Engineer: The target is the flagellar protein FliT from Salmonella typhi. The site lies mostly on helices, with some loop segments, and the binder is an antibody Fv.

Target: MTSTVEFINRWQRIALLSQSLLELAQRGEWDLLLQQEVSYLQSIETVMEKQTPPGITRSIQDMVAGYIKQTLDNEQLLKGLLQQRLDELSSLIGQSTRQKSLNNAYGRLSGMLLVPDAPGAS

Starting design: VH: QVQLVQSGAEVKKPGASVKVSCKAFGYTFLYSFIHWVRQAPGQGLEWVGWIFPFFGVTNYAQKFQGRVTMTRDTSISTAYMELSRLRSDDTAVYYCARDEVGDIFVEIWGQGTMVTVSS VL: DIQMTQSPSSVSASVGDRVTIACRASESIGKDLNWYQQRPGKAPQLLIYAASNLASGVPSRFSGSGSGTDFTLTINSLQPEDFATYYCQQDYILPWTFGGGTKLEIK

Folding the sequences together gives this model.
């Protein structure tokens, strides 16, 4: 009972954090987005480290799959927004120390997302 | 066109390990559970376990706990099942199968991989 | 684990016949019961999901019914391609468990 609730909550947390990251990107809250990245990565580590409890029903599997689909859809959109931000900054400010720092930060986040790269992406 | 394509047949000696691959085509690999099911010659179907490729989270039938490891490589949309300390009664065709949740499409099975364990 | 009991283990029938295959779960699984067809040397193919819904491309001569513990697969007006082995499978709770199979043979 409690282990089942905890299992669902692990996946729900990932989905909620992915939504938060996406919303921050859509609002241009880039500093907050990079701070929230830590919580998101920690939530993923928790899922990868903990075992699936026995007795997971089809209904629970469906619920978890829904959270995972939400997460992947959010990451797809987020990856696009991060790329747009990088292109925008490159066109405006050139290769400066600030630009290099921003490129590194956004590049790390984009490379840490779980969705696979699209064909031709760098 | 959705399909799962498995690696070729294997012949192993008792005590060895085998690793079977299952490559996914035509759908987003991360959205579905991959189940592994085996069938000994002339016998029925037996569930071995599943992996959810998104995080590599797994669940194994108790019979296989400690001997089976399921992994994946998301960059090539491939799932793996490794079975160690093989015995003659592990001789079977091993299938991977996609479990698409929430949207009821035809469930897709790989073609099967024959694993033969003999001295 | 939920035990799935399938009957009969084999049936002989002729083209045009109506065949009924039973499946019983050791405890209630609601409607979380699938039916598969397996031809010799081939992977299983999904026929029926959620007890009564036809999978894509499955002819309407196949039907499923039941809920709880007792389920039935019915094949109306058998065709030559229907001679195969049929399995029920519960997906209510892990582990997946399968019935022992029903071999449908030409009389």
């Amino acid at each position: 009972m409690t282990s089942t609730v905890e299992f669902i909550n692990r996946w729900q947390r990932i989905a909620l954090l992915s939504q938060s990251l996406l919303e921050l990107a859509q609002r241009g809250e880039w500093d907050l987005l990079l701070q929230q990245e830590v919580s998101y990565l920690q939530s993923i580590e928790t899922v990868m480290e903990k075992q699936t409890p026995p007795g997971i029903t089809r209904s629970i599997q469906d619920m978890v799959a829904g959270y995972i689909k939400q997460t992947l859809d959010n990451e797809q959109l987020l990856k696009g927004l991060l790329q747009q931000r990088l292109d925008e900054l490159s066109s405006l400010i050139g290769q400066s120390t600030r630009q290099k720092s921003l490129n590194n930060a956004y590049g790390r986040l984009s490379g840490m997302l779980l969705v696979p790269d699209a064909p031709g992406a760098s | 066109q959705v399909q799962l394509v498995q690696s070729g047949a294997e012949v192993k000696k008792p005590g060895a390990s085998v690793k079977v691959s299952c490559k996914a085509f035509g759908y987003t690999f991360l959205y579905s559970f991959i189940h592994w099911v085996r069938q000994a010659p002339g016998q029925g179907l037996e569930w071995v376990g599943w992996i959810f490729p998104f995080f590599g989270v797994t669940n194994y039938a108790q019979k296989f706990q400690g001997r089976v490891t399921m992994t994946r490589d998301t960059s090539i949309s491939t799932a793996y099942m490794e079975l160690s300390r093989l015995r003659s009664d592990d001789t079977a065709v091993y299938y991977c199968a996609r479990d698409e949740v929430g949207d009821i499409f035809v469930e897709i099975w790989g073609q099967g991989t024959m694993v033969t364990v003999s001295s | 684990d939920i035990q799935m009991t399938q009957s009969p283990s084999s049936v002989s029938a002729s083209v045009g016949d109506r065949v009924t295959i039973a499946c019983r779960a050791s405890e209630s699984i609601g409607k979380d019961l699938n039916w598969y067809q397996q031809r010799p040397g081939k992977a299983p193919q999904l026929l029926i999901y959620a007890a009564s819904n036809l999978a894509s491309g499955v002819p309407s001569r196949f039907s499923g019914s039941g809920s709880g513990t007792d389920f039935t697969l019915t094949i109306n007006s058998l065709q030559p391609e229907d001679f195969a082995t049929y399995y029920c499978q519960q997906d209510y709770i892990l582990p997946w468990t399968f019935g022992g199979g029903t071999k449908l043979e030409i009389k």

Analyst: HC and LC mark the binder's heavy and light chains, each numbered sequentially rather than by an antibody scheme. All structures and outcomes here are computed predictions, with no assay behind them. The starting design, our first reference, has no reliably predicted position on FliT.

Engineer: Tell me whether the first trial, HC V101W with LC I93Y, affects binding.

Analyst: It seems to: predicted binding weakens. Both mutations put large aromatics in the third binding loops, CDR-H3 and CDR-L3. Neither design docks convincingly, so contacts can't explain the drop. The reference stays.

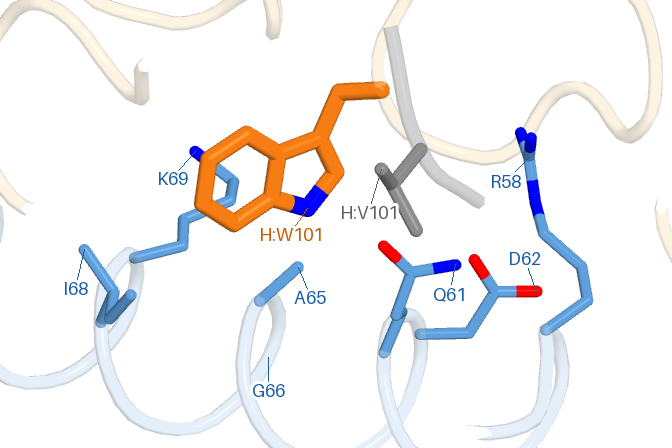
HC V101W near target Ala65, Ile68 and Lys69, with the old side chain gray, the new one orange and target residues blue. These views use one predicted model apiece and draw its polar contacts as dashes; a bond that most other predictions lack is treated as absent in the text.

Engineer: Is HC F55L with HC V101L a favourable change?

Analyst: Yes, strongly favourable in the prediction, and this becomes the reference. A defined pose emerges: HC Leu55 in CDR-H2 nestles against target Trp11, Ile44, Val47, Met48 and Leu114, while HC Leu101 meets target Ala65, Ile68 and Lys69. Leucine plausibly fits these largely nonpolar surfaces, though neither mutation can take sole credit.

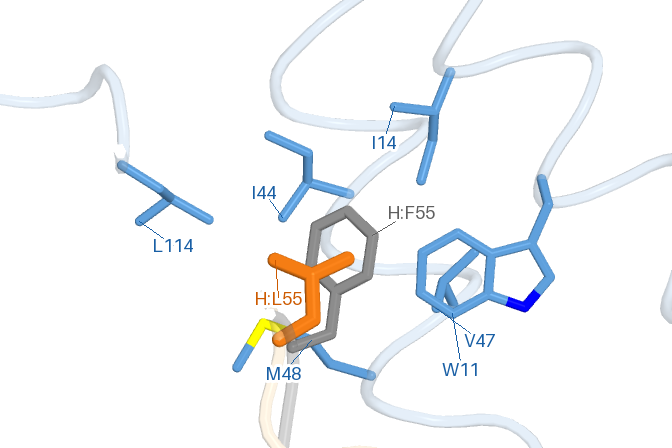
HC F55L among target Trp11, Ile44, Val47 and Met48.

Engineer: Which direction does affinity move with HC V57S and LC D32Y?

Analyst: Sharply downward, as modelled, so both are dropped. HC Val57 rests on target Trp11, and LC Asp32 in CDR-L1 forms a salt bridge with target Arg58. The variant has no dependable pose, perhaps through losing the nonpolar contact, the charge pair or both.

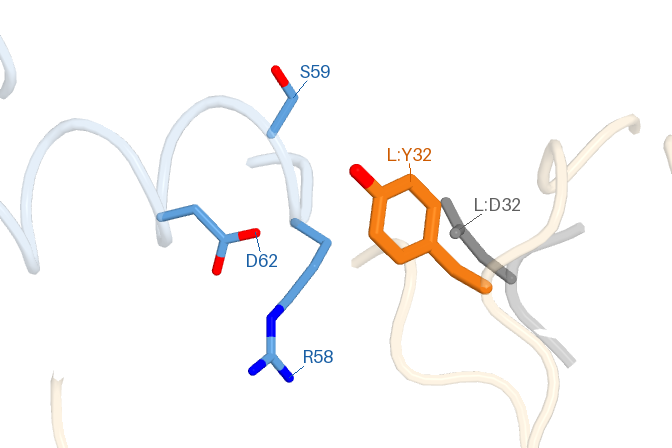
LC D32Y near target Arg58, Ser59 and Asp62.

Engineer: Does HC L30T with LC L94T affect binding?

Analyst: It doesn't appear to in the prediction, and the reference stays. HC Thr30 in CDR-H1 only grazes target Leu72, where leucine packs. LC Thr94 trades packing on target Ile56 for hydrogen bonds to the backbone of target Gly55 and Ile56. Losses and gains may cancel.

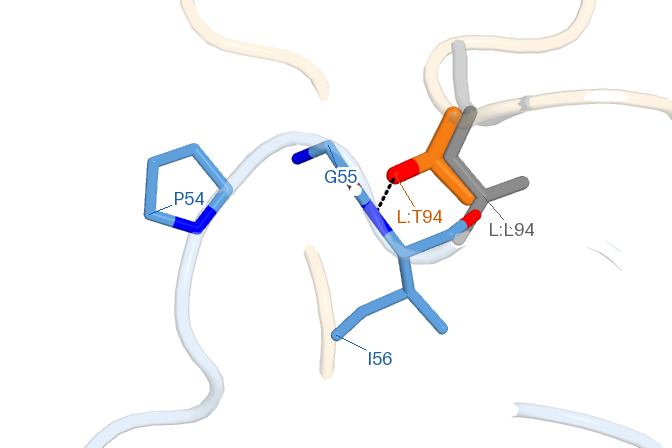
LC L94T beside target Pro54, Gly55 and Ile56.

Engineer: Could you say whether HC H35A with LC I93M is favourable?

Analyst: It is predicted to be very unfavourable, and neither is kept. LC Ile93 lies against target Gly55 and Thr57, whereas HC His35 in CDR-H1 makes no consistent contact. After mutation the pose is uncertain. The histidine might support the binder's loops, or methionine might fit poorly.

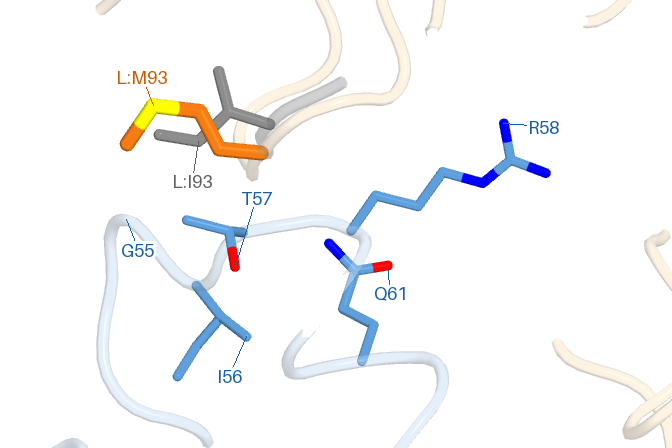
LC I93M near target Gly55, Ile56 and Thr57.

Engineer: Which way does affinity go with HC F54Y?

Analyst: Upward, by the prediction, making a new reference. This CDR-H2 ring keeps target Trp11, Ile68, Thr71 and Leu72, leaves Leu114, and now touches and hydrogen-bonds to Glu75. The added hydroxyl probably helps by finding a polar partner at the edge of a nonpolar patch.

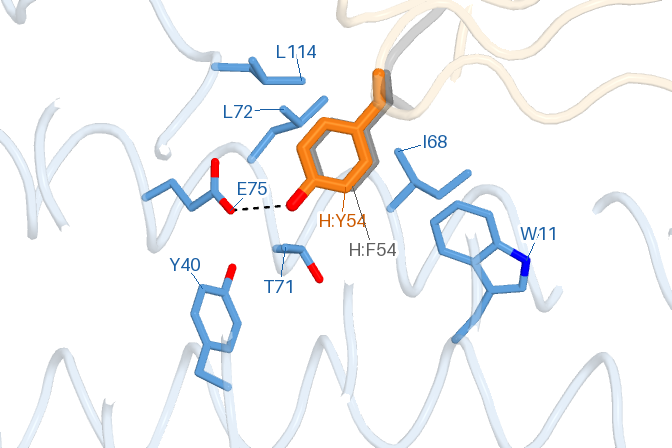
HC F54Y among target Trp11, Ile68, Leu72 and Glu75.

Engineer: Tell me whether LC I93S affects binding.

Analyst: It seems to: modelled binding weakens greatly, so isoleucine stays. Its packing on target Gly55 and Thr57 gives way to serine's glancing contact with Ile56 and Thr57. Farther off, HC Tyr54 loses target Trp11. Bulk against this target loop may steady the whole interface.

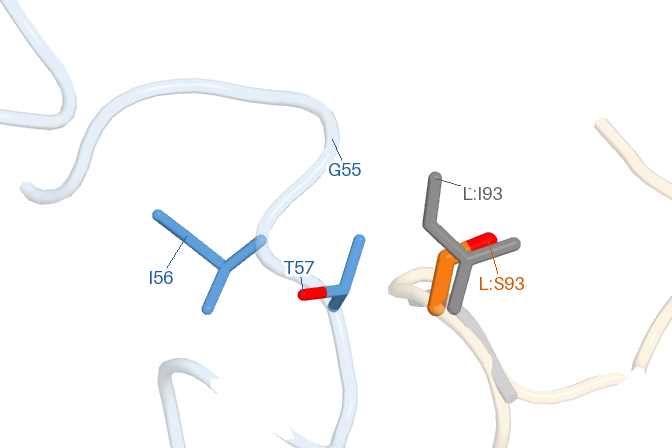
LC I93S beside target Gly55, Ile56 and Thr57.

Engineer: Is HC Y54K with HC L101Y favourable?

Analyst: No, highly unfavourable as computed, and the reference holds. No trustworthy pose remains. Lysine puts a charge where the ring meets target Trp11 and Leu72, and tyrosine may be too large for leucine's place by target Ala65. Either could be responsible.

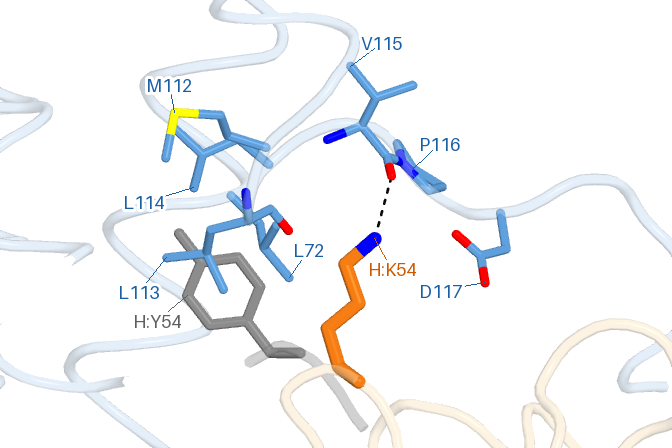
HC Y54K with target Leu72, Leu114 and Asp117.

Engineer: Where does affinity move with HC L30W and HC Y54W?

Analyst: Downward in the prediction, so neither carries forward. HC Trp30 keeps target Leu72 and Leu114 and adds Val115. HC Trp54 reaches target Ile44 but loses Ile68 and the Glu75 hydrogen bond, while HC Tyr31 loses target Lys69. The bigger rings may displace better-fitting contacts.

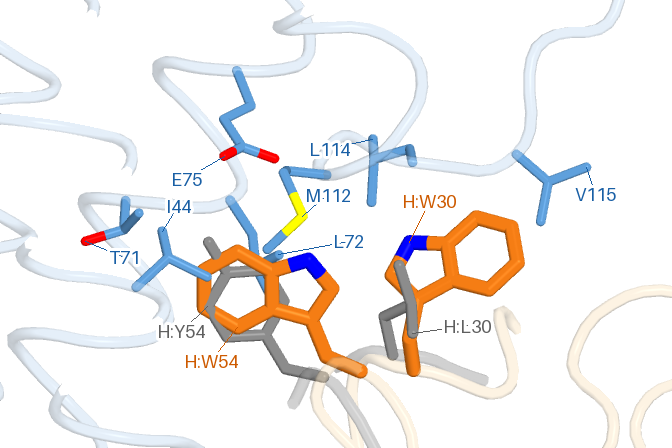
HC Y54W and HC L30W with target Ile44, Leu72, Glu75 and Val115.

Engineer: Does HC I104S with LC I93T alter binding?

Analyst: It seems to: predicted binding is far weaker, and both are discarded. HC Ile104 in CDR-H3 holds target Arg58 through packing and a backbone hydrogen bond; serine makes no lasting contact. LC Thr93 hydrogen-bonds to the backbone of target Gly55 but gives up isoleucine's packing. That echoes LC I93S, although this trial can't separate the mutations.

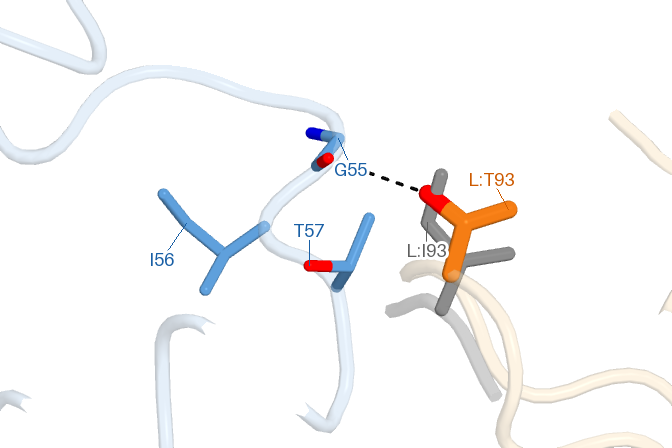
LC I93T beside target Gly55, Ile56 and Thr57.

Engineer: Would HC Y31L be a favourable mutation?

Analyst: No, it is modelled as very unfavourable, so tyrosine stays. In CDR-H1, HC Tyr31 lies on target Lys69 and Leu72 and hydrogen-bonds to the side chain and backbone of Asp73. Leucine keeps only Leu72, and the pose shifts. The ring and hydroxyl probably help anchor the binder on this helix.

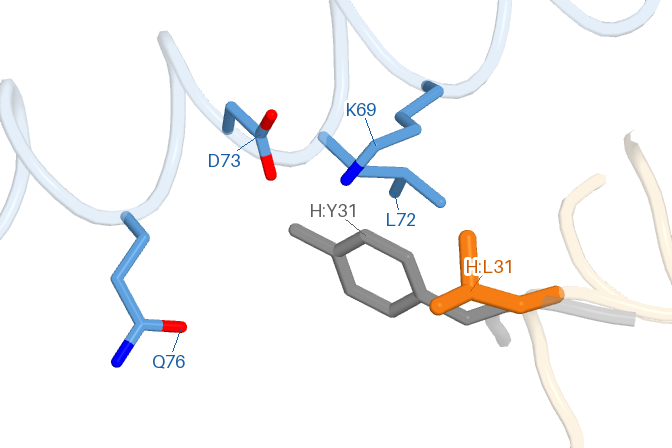
HC Y31L near target Lys69, Leu72 and Asp73.

Engineer: Which direction does affinity take with HC Y31R and LC D32Y?

Analyst: Predicted affinity stays about level, and the reference is unchanged. HC Arg31 keeps target Leu72 and forms a salt bridge with Asp73, though it nears the like charge of Lys69. Unlike leucine, it preserves a polar link, which may explain the tolerance. LC Tyr32 still touches target Arg58 without aspartate's salt bridge, while HC Asp99 gains one to that arginine.

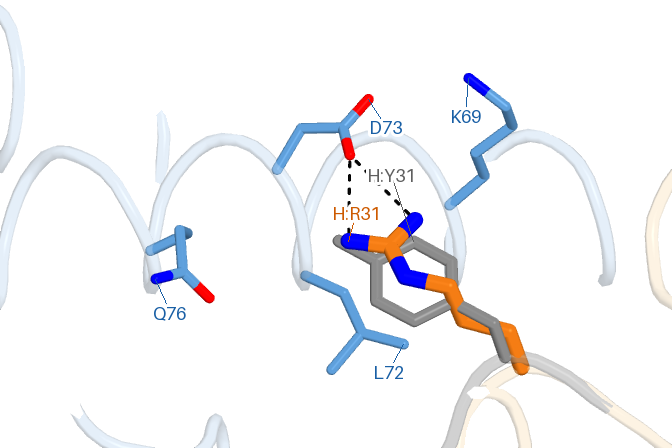
HC Y31R near target Lys69, Leu72 and Asp73.

Engineer: Tell me whether HC L55P with LC D32Y affects binding.

Analyst: Not appreciably, as computed, so neither is adopted. HC Pro55 retains target Trp11, Ile44 and Met48 and exchanges Val47 for Pro116, apparently an adequate nonpolar substitute. LC Tyr32 again touches target Arg58 with no salt bridge. Its repeated tolerance casts suspicion on HC V57S in the earlier pairing, though the backgrounds differ.

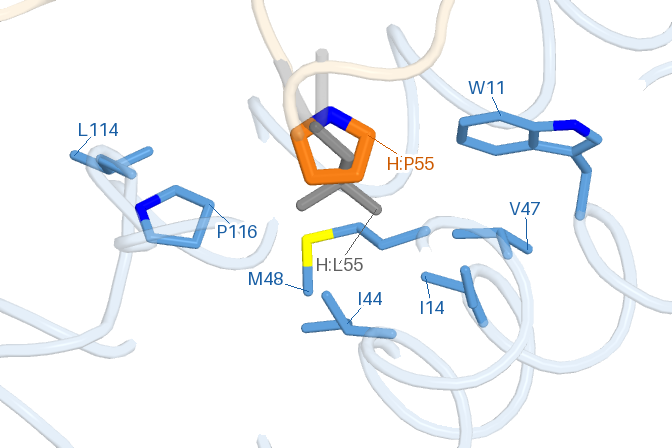
HC L55P among target Trp11, Ile44, Met48 and Pro116.

Engineer: Is HC L30T with HC I104S favourable?

Analyst: No, unfavourable in the prediction, and the reference stands. HC Thr30 loses target Leu114 and only brushes Leu72. HC Ser104 keeps the backbone bond to target Arg58 but replaces packing with another hydrogen bond. HC Tyr54 also loses target Trp11 and Thr71. Reduced nonpolar contact is a plausible cause, although HC L30T is tolerated in its earlier pairing.

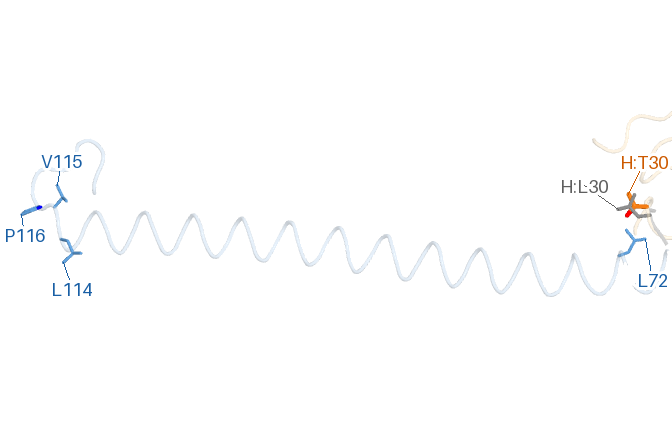
HC L30T near target Leu72 and Leu114.

Engineer: Which way does affinity move with LC Y92Q and LC L94F?

Analyst: Upward, as modelled, and both join the reference. In CDR-L3, LC Gln92 keeps the backbone-to-backbone hydrogen bond with target Arg58, as LC Phe94 does with target Ile56. The phenylalanine also extends leucine's packing from target Ile56 to Gln61. That wider coverage may help, but the glutamine could contribute too.

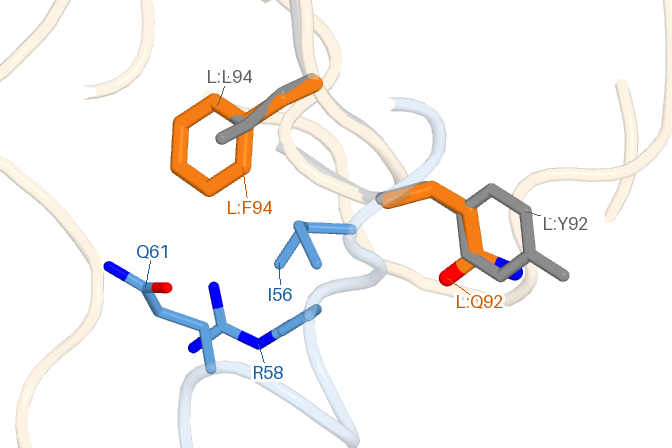
LC L94F and LC Y92Q with target Ile56, Arg58 and Gln61.

Engineer: Does LC Q92Y with LC F94T change binding?

Analyst: It seems to: predicted binding weakens, so the reference stays. The backbone pairing persists at both positions. LC Thr94 adds hydrogen bonds to the backbone of target Gly55 and Ile56 but loses the ring's packing on Ile56 and Gln61. Those bonds may be a poor exchange, though the restored LC Tyr92 clouds the comparison.

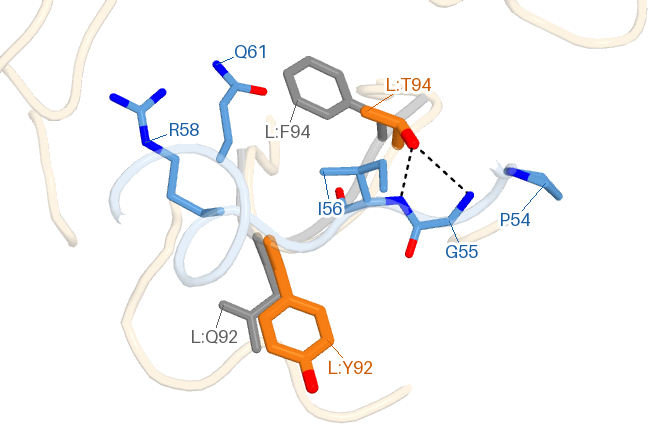
LC F94T and LC Q92Y with target Gly55, Ile56, Arg58 and Gln61.

Engineer: Could you say whether HC F52I with HC D99E is favourable?

Analyst: Yes, it is predicted to be favourable and becomes the reference. HC Ile52 in CDR-H2 touches target Trp11 and Ile68, just as phenylalanine does. In CDR-H3, HC Asp99 has no stable partner, whereas the longer glutamate hydrogen-bonds to target Gln61, despite the nearby negative charge of Asp62. HC Trp50 also gains a bond to target Gln61. Extra reach, adjusted packing or both may account for the gain.

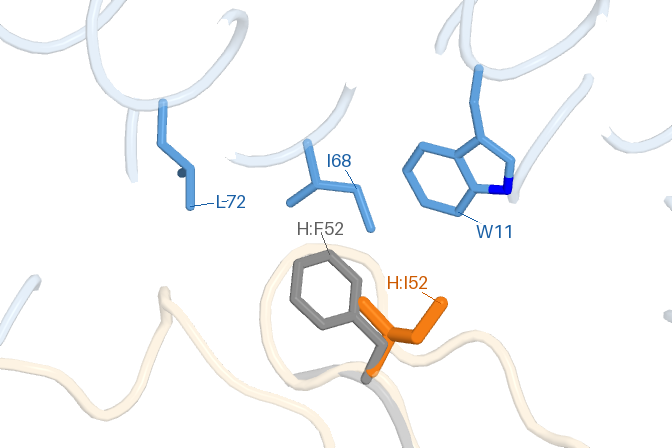
HC F52I near target Trp11, Ile68 and Leu72.

Engineer: Which design is best overall?

Analyst: The one carrying HC F52I, F54Y, F55L, D99E and V101L with LC Y92Q and L94F. It is predicted to bind far better than the start, with a confidently modelled interface.

Final design: VH: QVQLVQSGAEVKKPGASVKVSCKAFGYTFLYSFIHWVRQAPGQGLEWVGWIIPYLGVTNYAQKFQGRVTMTRDTSISTAYMELSRLRSDDTAVYYCAREELGDIFVEIWGQGTMVTVSS VL: DIQMTQSPSSVSASVGDRVTIACRASESIGKDLNWYQQRPGKAPQLLIYAASNLASGVPSRFSGSGSGTDFTLTINSLQPEDFATYYCQQDQIFPWTFGGGTKLEIK

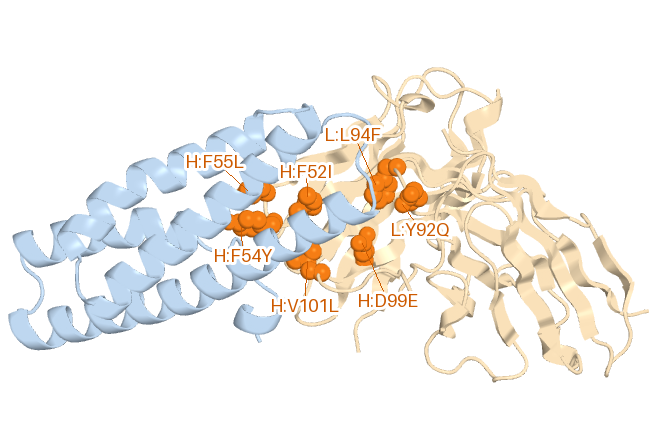
The whole final complex, with the target pale blue, the binder pale orange and side chains that differ from the start as orange spheres.

Engineer: What does this target want from a binder?

Analyst: The predictions favour medium-sized nonpolar side chains, HC Ile52, Leu55, Val57 and Leu101, over the helical surface around target Trp11, Val47 and Ile68. Beside them, they favour residues that combine packing with a polar link: HC Tyr54 to target Glu75, and HC Tyr31, or possibly arginine, to target Asp73.

Along the target stretch from Gly55 to Gln61, they favour backbone pairing through LC Gln92 and Phe94, with nonpolar bulk from LC Ile93 and Phe94. HC Trp50 and Glu99 supply hydrogen bonds to target Gln61, while the salt bridge from LC Asp32 appears replaceable.

The clearest mutations to avoid, each tried alone, are LC I93S and HC Y31L. Paired trials also caution against large aromatics at HC 101, lysine or tryptophan at HC 54, and serine at HC 57 or 104. In these trials, trading packing for a small polar side chain never improves predicted binding, even when a new hydrogen bond forms.